Scientist: The target is an acyl-CoA thioesterase from Nocardioides massiliensis: MIDVDLVQIHFASYFRWMDLAYSRLLADLGHPLPAILADGRGTPVVDAQCTYLSPVGLGDVVDVCSRVERHGRSSYIVRHDFEHAGRAVATGQVTHVWAVLDGSGAMSEPVPDWIAAAAHSTGAGVRA

The starting antibody Fv is: VH: EVQLQQSGPELVKPGASVKISCKASGYTSTNLNINWMKQSPEKSLEWIGEIIDLFGIITDNQKFKAKATLTVDKSSSTAYMQLKSLTSEDSAVYYCARIFLDYWGQGTSVTVSS VL: DIVLTQSPASLAVSLGQRATISCRASESYGEYGSSYLQWYQQKPGQPPKVLIYAGDRLESGVPARFSGSGSGTDFSLNIHPVEEDDIAMYFCQQDSDDSMTFGGGTKLEIK

Predicted structure:
Amino acid sequence: MIDVDLVQIHFASYFRWMDLAYSRLLADLGHPLPAILADGRGTPVVDAQCTYLSPVGLGDVVDVCSRVERHGRSSYIVRHDFEHAGRAVATGQVTHVWAVLDGSGAMSEPVPDWIAAAAHSTGAGVRA
Amino acid sequence: EVQLQQSGPELVKPGASVKISCKASGYTSTNLNINWMKQSPEKSLEWIGEIIDLFGIITDNQKFKAKATLTVDKSSSTAYMQLKSLTSEDSAVYYCARIFLDYWGQGTSVTVSS
Amino acid sequence: DIVLTQSPASLAVSLGQRATISCRASESYGEYGSSYLQWYQQKPGQPPKVLIYAGDRLESGVPARFSGSGSGTDFSLNIHPVEEDDIAMYFCQQDSDDSMTFGGGTKLEIK
Repeated sequence: MIDVDLVQIHFASYFRWMDLAYSRLLADLGHPLPAILADGRGTPVVDAQCTYLSPVGLGDVVDVCSRVERHGRSSYIVRHDFEHAGRAVATGQVTHVWAVLDGSGAMSEPVPDWIAAAAHSTGAGVRA
Repeated sequence: EVQLQQSGPELVKPGASVKISCKASGYTSTNLNINWMKQSPEKSLEWIGEIIDLFGIITDNQKFKAKATLTVDKSSSTAYMQLKSLTSEDSAVYYCARIFLDYWGQGTSVTVSS
Repeated sequence: DIVLTQSPASLAVSLGQRATISCRASESYGEYGSSYLQWYQQKPGQPPKVLIYAGDRLESGVPARFSGSGSGTDFSLNIHPVEEDDIAMYFCQQDSDDSMTFGGGTKLEIK
């Protein structure tokens, strides 16, 4: 349950929004989370951070843009940029691990190619 | 700022075991997400395995599965690697590093001598 | 495992000139293979330090005179202009396979 504190959005709402935006990001990449789970994989969170830049009140419309910012062997960072009326109001980073979940426990695996492709597309370091 | 402090050098005899520590400090040190690497003389770095502490995930390079055991002590924010049945081929510098390999410990020299 | 072969094993370069270090992978990682490739610097008695990630992206705090390029199975690290502080070993590394692997290293010297 998420509470709204005073006249501002409760800080925990951004973490819920990042979770929802992440699920949407996966679906937009063609790999919705239910399908990943059905394939015996998971994307557990090992770190989550949010930096609050401007307050947001009840009833304000907040837009989120999410992208895969960077990956390592099994880990990847999803960046979330929050805007209200065209201004940045928060930024978030959530670090996930690509894991296989089987009867013997969980193990990490290399990120799949479509996560690497997503990170490549957003990196802006693409050369002509 | 995250720091990874490793235990000091080890001089051991063949057949012995050693336990190398990697202690995280800084403002985000309650869960350890690290890799272990071996760097022997005249050889490239070799990946030993990965620890994702929060979920108890330990992923070993199959090559080192019989040699190395990776553990974590959450109460001290310390990761451990135990090397067993040491031979001269195990003489190397061993590193721990964060999961993106962007920060490395200072290394622990292990020398196996008869 | 993917084998990374670096060349040359060592090179000597005059101050201010360009150093080019090659890394060749034993197999391609497809279209986005550069996303899996990193470059490290290691000075004597120190741990490796990441310079370049994802093939051509400069790590924070690393001078712009370092750059990475390549695709398919062939990748390069360029250092231009070479400075005294660049005397070190350099390694490539990939993490597209079940196990990450490293190149054998290239020693850079100033002549």

All structures and binding effects here are computed, not measured.

The first step, numbering each chain sequentially, is light S35A+R57K. Ser35 hydrogen-bonds to target His71, and Arg57 to the backbone of target Ala119 and His120. Does the antibody bind more or less avidly?

Colleague: Apparently neither; predicted binding looks unchanged, so the starting design stays. Ala35 keeps the backbone bond to His71 and meets target Ala116 and His120, while Lys57 rests against target Gly123. New packing may offset the lost hydrogen bonds.

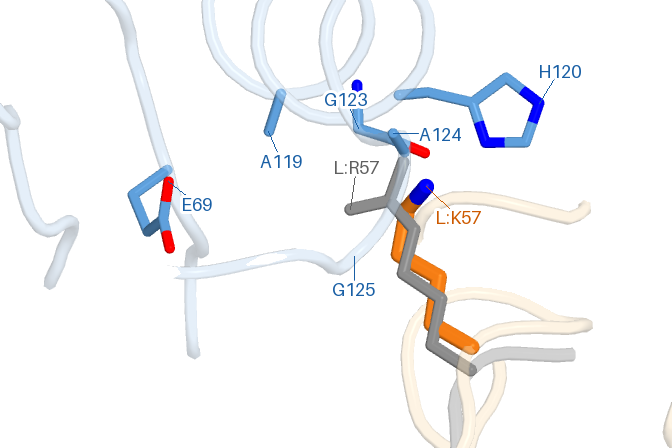
Light R57K near target Ala119, His120 and Gly123, with the old side chain gray, the new one orange and target residues blue. Here and below, any dashes link polar atoms that lie close in one sampled model; the text goes by what most predictions agree on, which may be fewer bonds.

Scientist: Heavy Phe100 nestles among target His71, Gly72, Ser75, Tyr76, Ile77 and Thr95. Heavy Asp102 grazes target Arg70, and light Tyr53 lies against it. Does heavy F100Y+D102L with light Y53R weaken or strengthen binding?

Colleague: It weakens predicted binding greatly and is dropped. No reliable pose emerges, so explanations are tentative: the added hydroxyl may crowd Phe100's pocket, or Arg53 may repel Arg70.

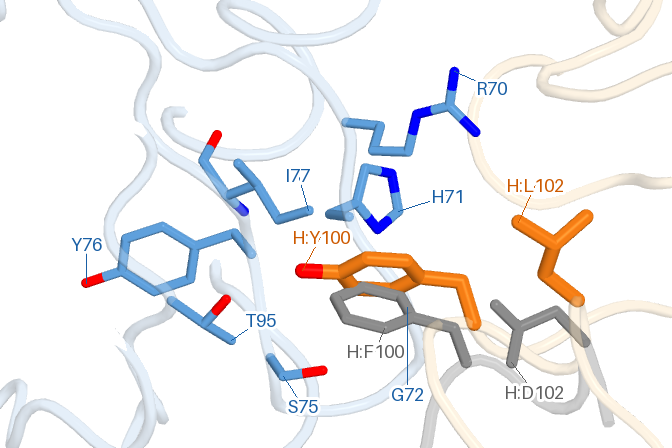
Heavy F100Y+D102L near target Arg70, His71, Ser75 and Ile77.

Scientist: Light Asp95 hydrogen-bonds to the backbone of target Arg73, and light Arg57 still bonds to Ala119 and His120. Would you expect light R57K+D95N to destabilise the complex?

Colleague: No, predicted stability stays about the same, and the running best stands. Lys57 only brushes Ala119, and Asn95 sits against target Gly72 and Arg73. Neither original side chain's hydrogen bonding seems essential.

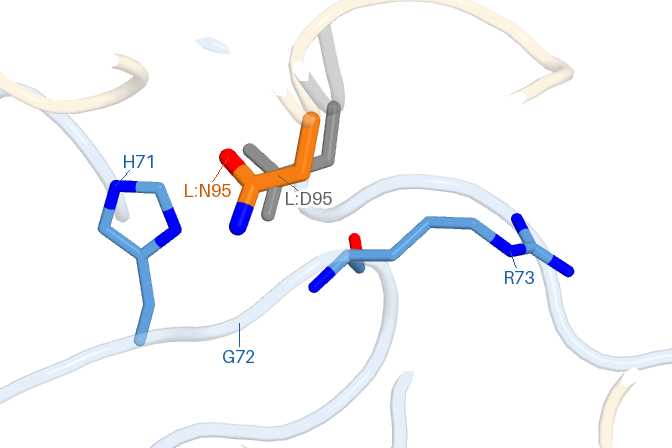
Light D95N beside target His71, Gly72 and Arg73.

Scientist: Heavy Ile57 covers target Ala106, Met107 and Ser108, and heavy Thr59 hydrogen-bonds to Ser108. Would heavy I57F+T59Q compromise the hold?

Colleague: Yes, the modelled hold loosens, so the pair is dropped. Phe57 additionally reaches target Val97 and Ala99, but Gln59 leaves Ser108 for Arg73. Extra hydrophobic contact may not repay the lost bonds.

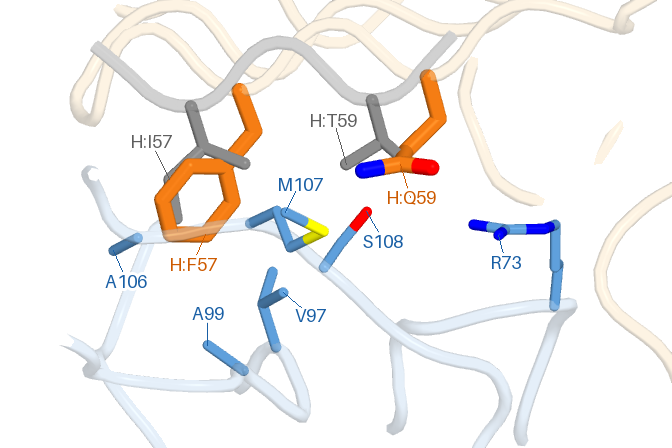
Heavy I57F+T59Q near target Arg73, Val97 and Ala106 to Ser108.

Scientist: Heavy Leu54 skims target Val45 and Val46, and light Ser35 bonds to His71. Describe how heavy L54A with light S35L binds compared with the running best.

Colleague: It is predicted to bind more tightly and becomes the running best. Ala54 makes no lasting contact. Leu35 retains the backbone bond and lies against Ala116, Ala117 and His120 on a target helix, while light Tyr36 gains bonds to the backbone of target Val111 and Asp113. Leucine plausibly covers this alanine-rich surface better than serine, though neither substitution appears alone.

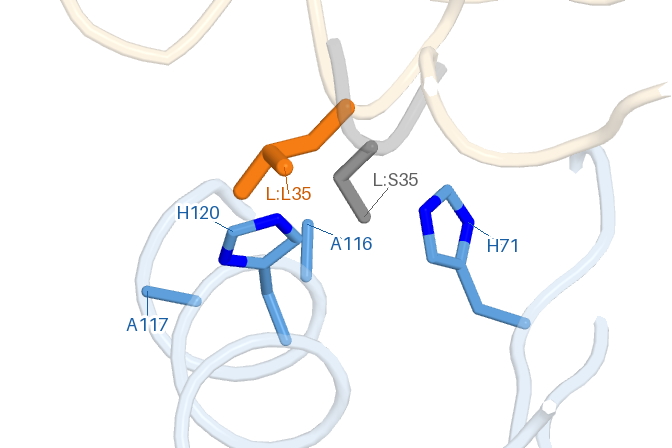
Light S35L beside target His71, Ala116, Ala117 and His120.

Scientist: Heavy Phe55 rests on target Pro44, Val45 and Val46. Light Arg57 now contacts target His120 and Gly125, and light Ser96 grazes target Pro110. Explain what heavy F55L with light R57I+S96G does.

Colleague: It enhances predicted binding, and all three carry forward. Leu55 trades Val45 for target Val97, Ile57 covers target His120, Gly123 and Ala124, and Gly96 remains marginal. Branched hydrophobic side chains may fit both patches well, but the credit can't be divided.

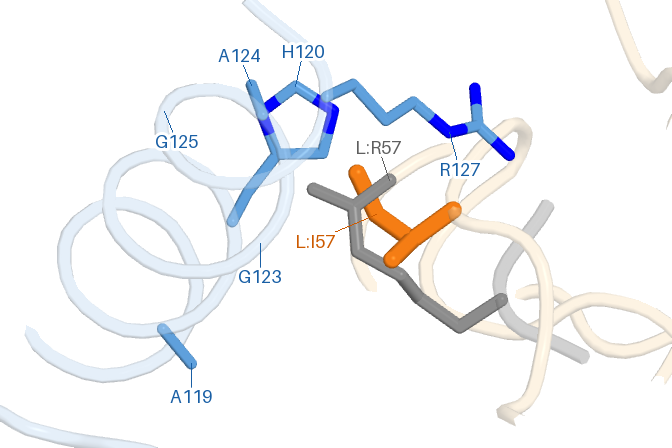
Light R57I near target His120, Gly123 and Ala124.

Scientist: Light Ile57 holds that patch, light Asp95 leans on Arg73, and light Asp97 skims Arg73 and Pro110. After light I57K+D95Y+D97K, is binding more or less avid?

Colleague: It looks unchanged in the prediction, so the running best stays. Lys57 bonds to His120's backbone, Tyr95 spreads over target His71 to Arg73, and Lys97 has no steady contact. These positions seem tolerant, unless gains and losses cancel.

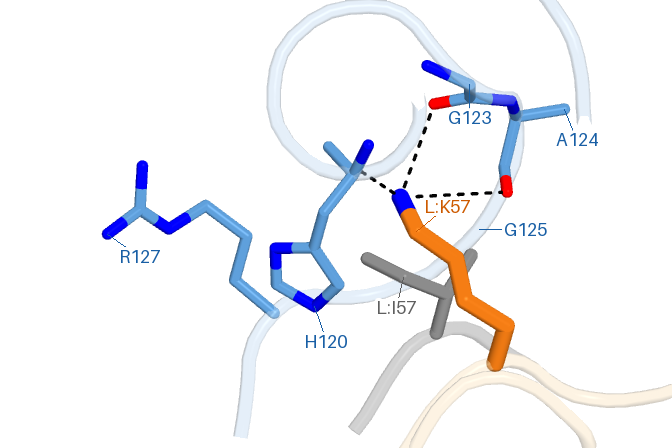
Light I57K near target His120, Gly123 and Ala124.

Scientist: Heavy Ile52 touches target Val97, and light Glu59 forms a salt bridge with target Arg70. Does heavy I52G with light E59V weaken or strengthen binding?

Colleague: It weakens modelled binding sharply and is rejected. Neither replacement keeps contact, and heavy Leu55 and Ile57 lose target Val97 and Ala106, respectively. Glycine probably hollows out a hydrophobic cluster, while valine cannot pair with arginine's charge.

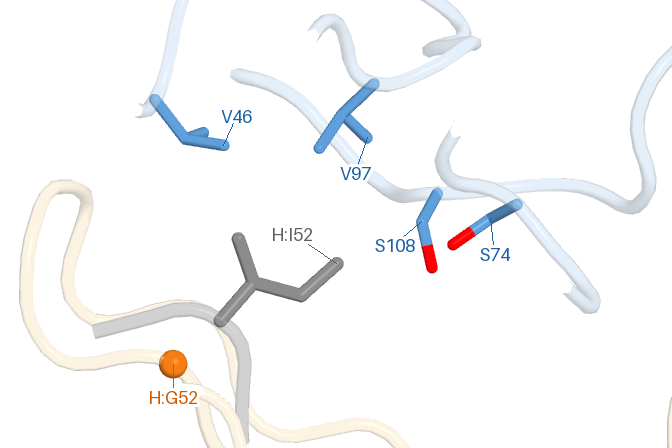
Heavy I52G near target Val46, Ser74, Val97 and Ser108.

Scientist: Heavy Phe100 fills its pocket by target His71 and Ile77, and light Ile57 covers His120, Gly123 and Ala124. Would heavy F100S with light I57Q destabilise the complex?

Colleague: Yes, it is likely destabilised severely, and both are discarded. Ser100 merely brushes Arg70, and Gln57 keeps only His120. Since light position 57 has tolerated polar residues, the emptied pocket is the likelier cause.

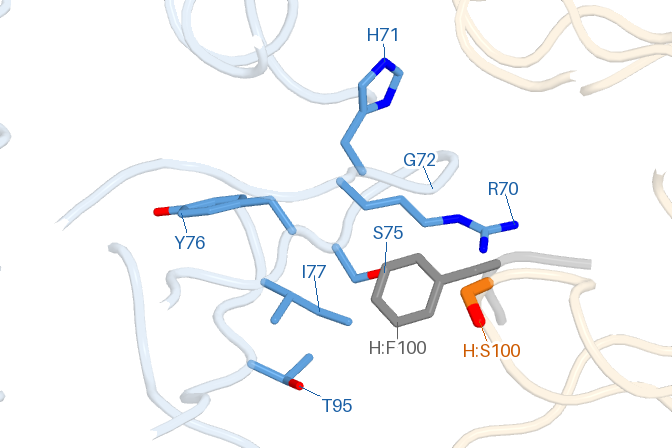
Heavy F100S near target Arg70, His71, Ser75 and Ile77.

Scientist: Heavy Ala54 now touches target Val46, and light Asp98 skims Arg73 and Pro110. Would heavy A54Y with light D98W compromise the hold?

Colleague: Unlikely; the predicted hold is about the same, and the running best remains. Tyr54 still meets Val46, and Trp98 bonds to Arg73 through its backbone. The large rings apparently find little extra to grip.

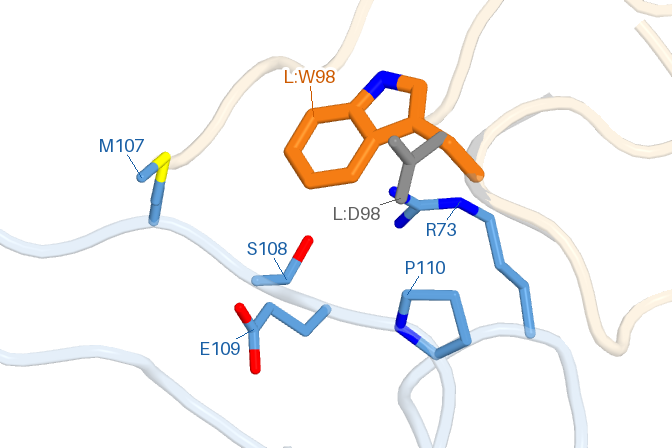
Light D98W near target Arg73 and Pro110.

Scientist: Heavy Leu55 contacts target Pro44, Val46 and Val97, while light Leu58 grazes target Arg127. How does heavy L55I with light L58N compare with the running best?

Colleague: It is expected to bind much the same and isn't adopted. Ile55 keeps the same partners, and Asn58 stays peripheral. The patch seems to accept either leucine or isoleucine.

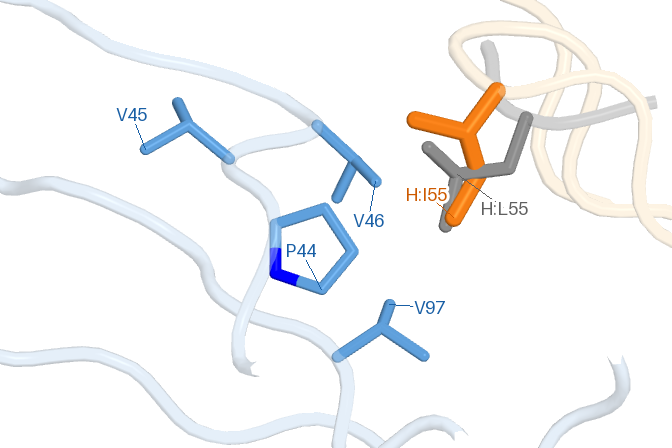
Heavy L55I beside target Pro44, Val46 and Val97.

Scientist: Light Asp56 hydrogen-bonds to target His120 and, through its backbone, to Arg127. Light Gly96 skims Pro110. Explain what light D56W+G96Y does.

Colleague: It impairs predicted binding heavily and is dropped. Trp56 loses both bonds and scarcely reaches His120, while Tyr96 only brushes target Pro110 and Asp113. The lost bonds probably matter, though replacing glycine could also strain its loop.

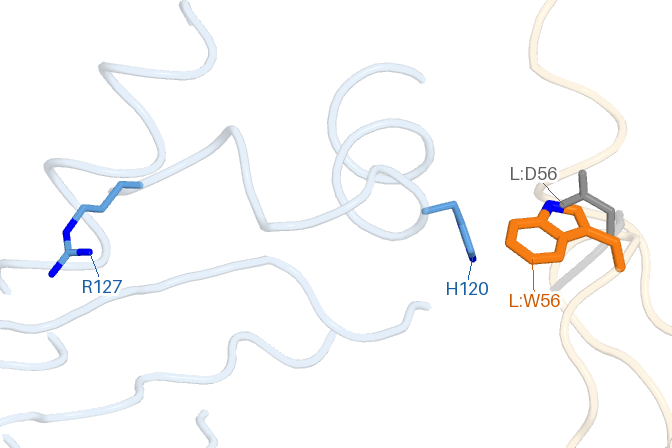
Light D56W near target His120 and Arg127.

Scientist: Heavy Ile99 rests against target Ser75, light Asp56 has those same bonds, and light Asp95 touches Arg73. After heavy I99E with light D56P+D95E, is binding more or less avid?

Colleague: Less avid, the prediction suggests, so none is kept. Glu99 still meets Ser75 and Glu95 contacts Gly72 and Arg73, but Pro56 touches His120 without bonding. That loss, or partly burying a charge at heavy position 99, could be responsible.

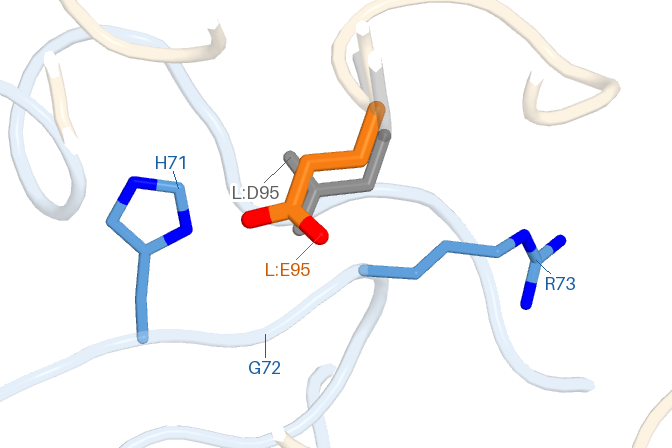
Light D95E beside target His71, Gly72 and Arg73.

Scientist: Heavy Asn33 grazes target Val46, and heavy Ile99 still sits against Ser75. Does heavy N33A+I99Q weaken or strengthen binding?

Colleague: It strengthens predicted binding and becomes the running best. Ala33 has no steady contact, and Gln99 stays against Ser75. Heavy Phe100 actually loses target Tyr76 and Thr95, and heavy Glu50 its bond to target Ser74, so the contacts don't explain the gain.

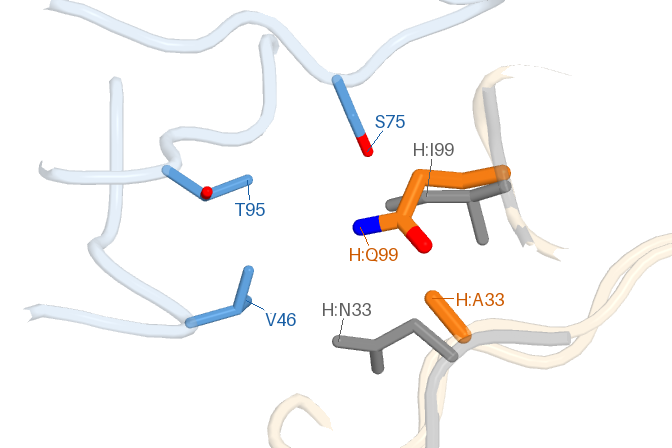
Heavy N33A+I99Q near target Val46, Ser75 and Thr95.

Scientist: Heavy Leu55 spans target Pro44, Val46 and Val97, and light Leu35 covers Ala116, Ala117 and His120. Would you expect heavy L55V with light L35R to destabilise the complex?

Colleague: Yes, it is likely destabilised, and the pair is dropped. Val55 falls short of Val97. Arg35 bonds to target Ala119's backbone but gives up Ala117 and His120, and light Asp56 loses its His120 bond. Both substitutions may sacrifice useful packing.

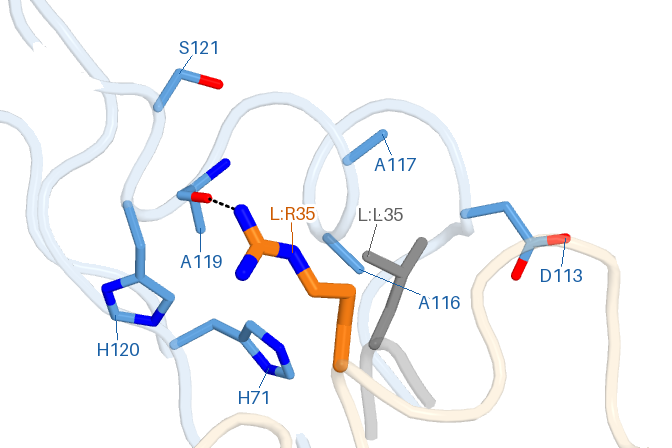
Light L35R near target His71, Ala116, Ala119 and His120.

Scientist: Light Tyr53 lies against target Arg70, and light Asp56 bonds to His120. Would light Y53A+D56Y compromise the hold?

Colleague: Yes, the modelled hold is far weaker, so neither is kept. Ala53 loses contact, Tyr56 touches His120 without bonding, and heavy Glu50 loses its salt bridge to target Arg73. Removing the ring beside Arg70 and the bond to His120 may unsettle the wider interface.

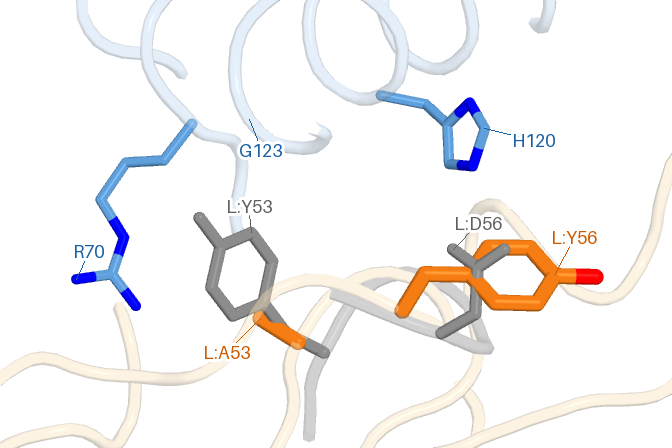
Light Y53A+D56Y near target Arg70, His120 and Gly123.

Scientist: Which design is best overall?

Colleague: The one carrying heavy N33A+L54A+F55L+I99Q and light S35L+R57I+S96G. It is predicted to bind far better than the start, with a confidently modelled interface: VH: EVQLQQSGPELVKPGASVKISCKASGYTSTNLAINWMKQSPEKSLEWIGEIIDALGIITDNQKFKAKATLTVDKSSSTAYMQLKSLTSEDSAVYYCARQFLDYWGQGTSVTVSS VL: DIVLTQSPASLAVSLGQRATISCRASESYGEYGSLYLQWYQQKPGQPPKVLIYAGDILESGVPARFSGSGSGTDFSLNIHPVEEDDIAMYFCQQDGDDSMTFGGGTKLEIK

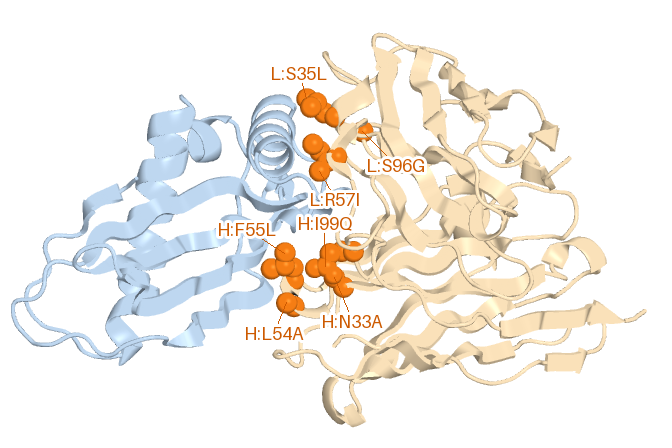
The final complex, with the target pale blue, the binder pale orange and side chains that differ from the start as orange spheres.

Scientist: What does this target want from a binder?

Colleague: The predictions favor phenylalanine at heavy 100, in the pocket by target His71, Gly72, Ser75 and Ile77. They favor aliphatic packing from heavy Ile52, Leu55 or Ile55, and Ile57 across target Pro44, Val46, Val97 and Ala106, and from light Leu35 on the Ala116 to His120 helix. Neutral glutamine is accommodated at heavy 99.

The target's arginines each meet an acid and an aromatic ring: light Glu59 and Tyr53 at Arg70, heavy Glu50 and Trp47 at Arg73. Hydrogen bonds join light Asp56 to target His120, light Tyr36 to Asp113, and heavy Thr59 to Ser108. Heavy 54 and light 57, 58, 95, 97 and 98 look more forgiving.

Because substitutions always came in groups, individual roles remain inferences. Still, the predictions argue against shrinking the hydrophobic anchors, removing the partners of Arg70, putting arginine at light 35, or trading the hydrogen bonds of light Asp56 and heavy Thr59 for bulk.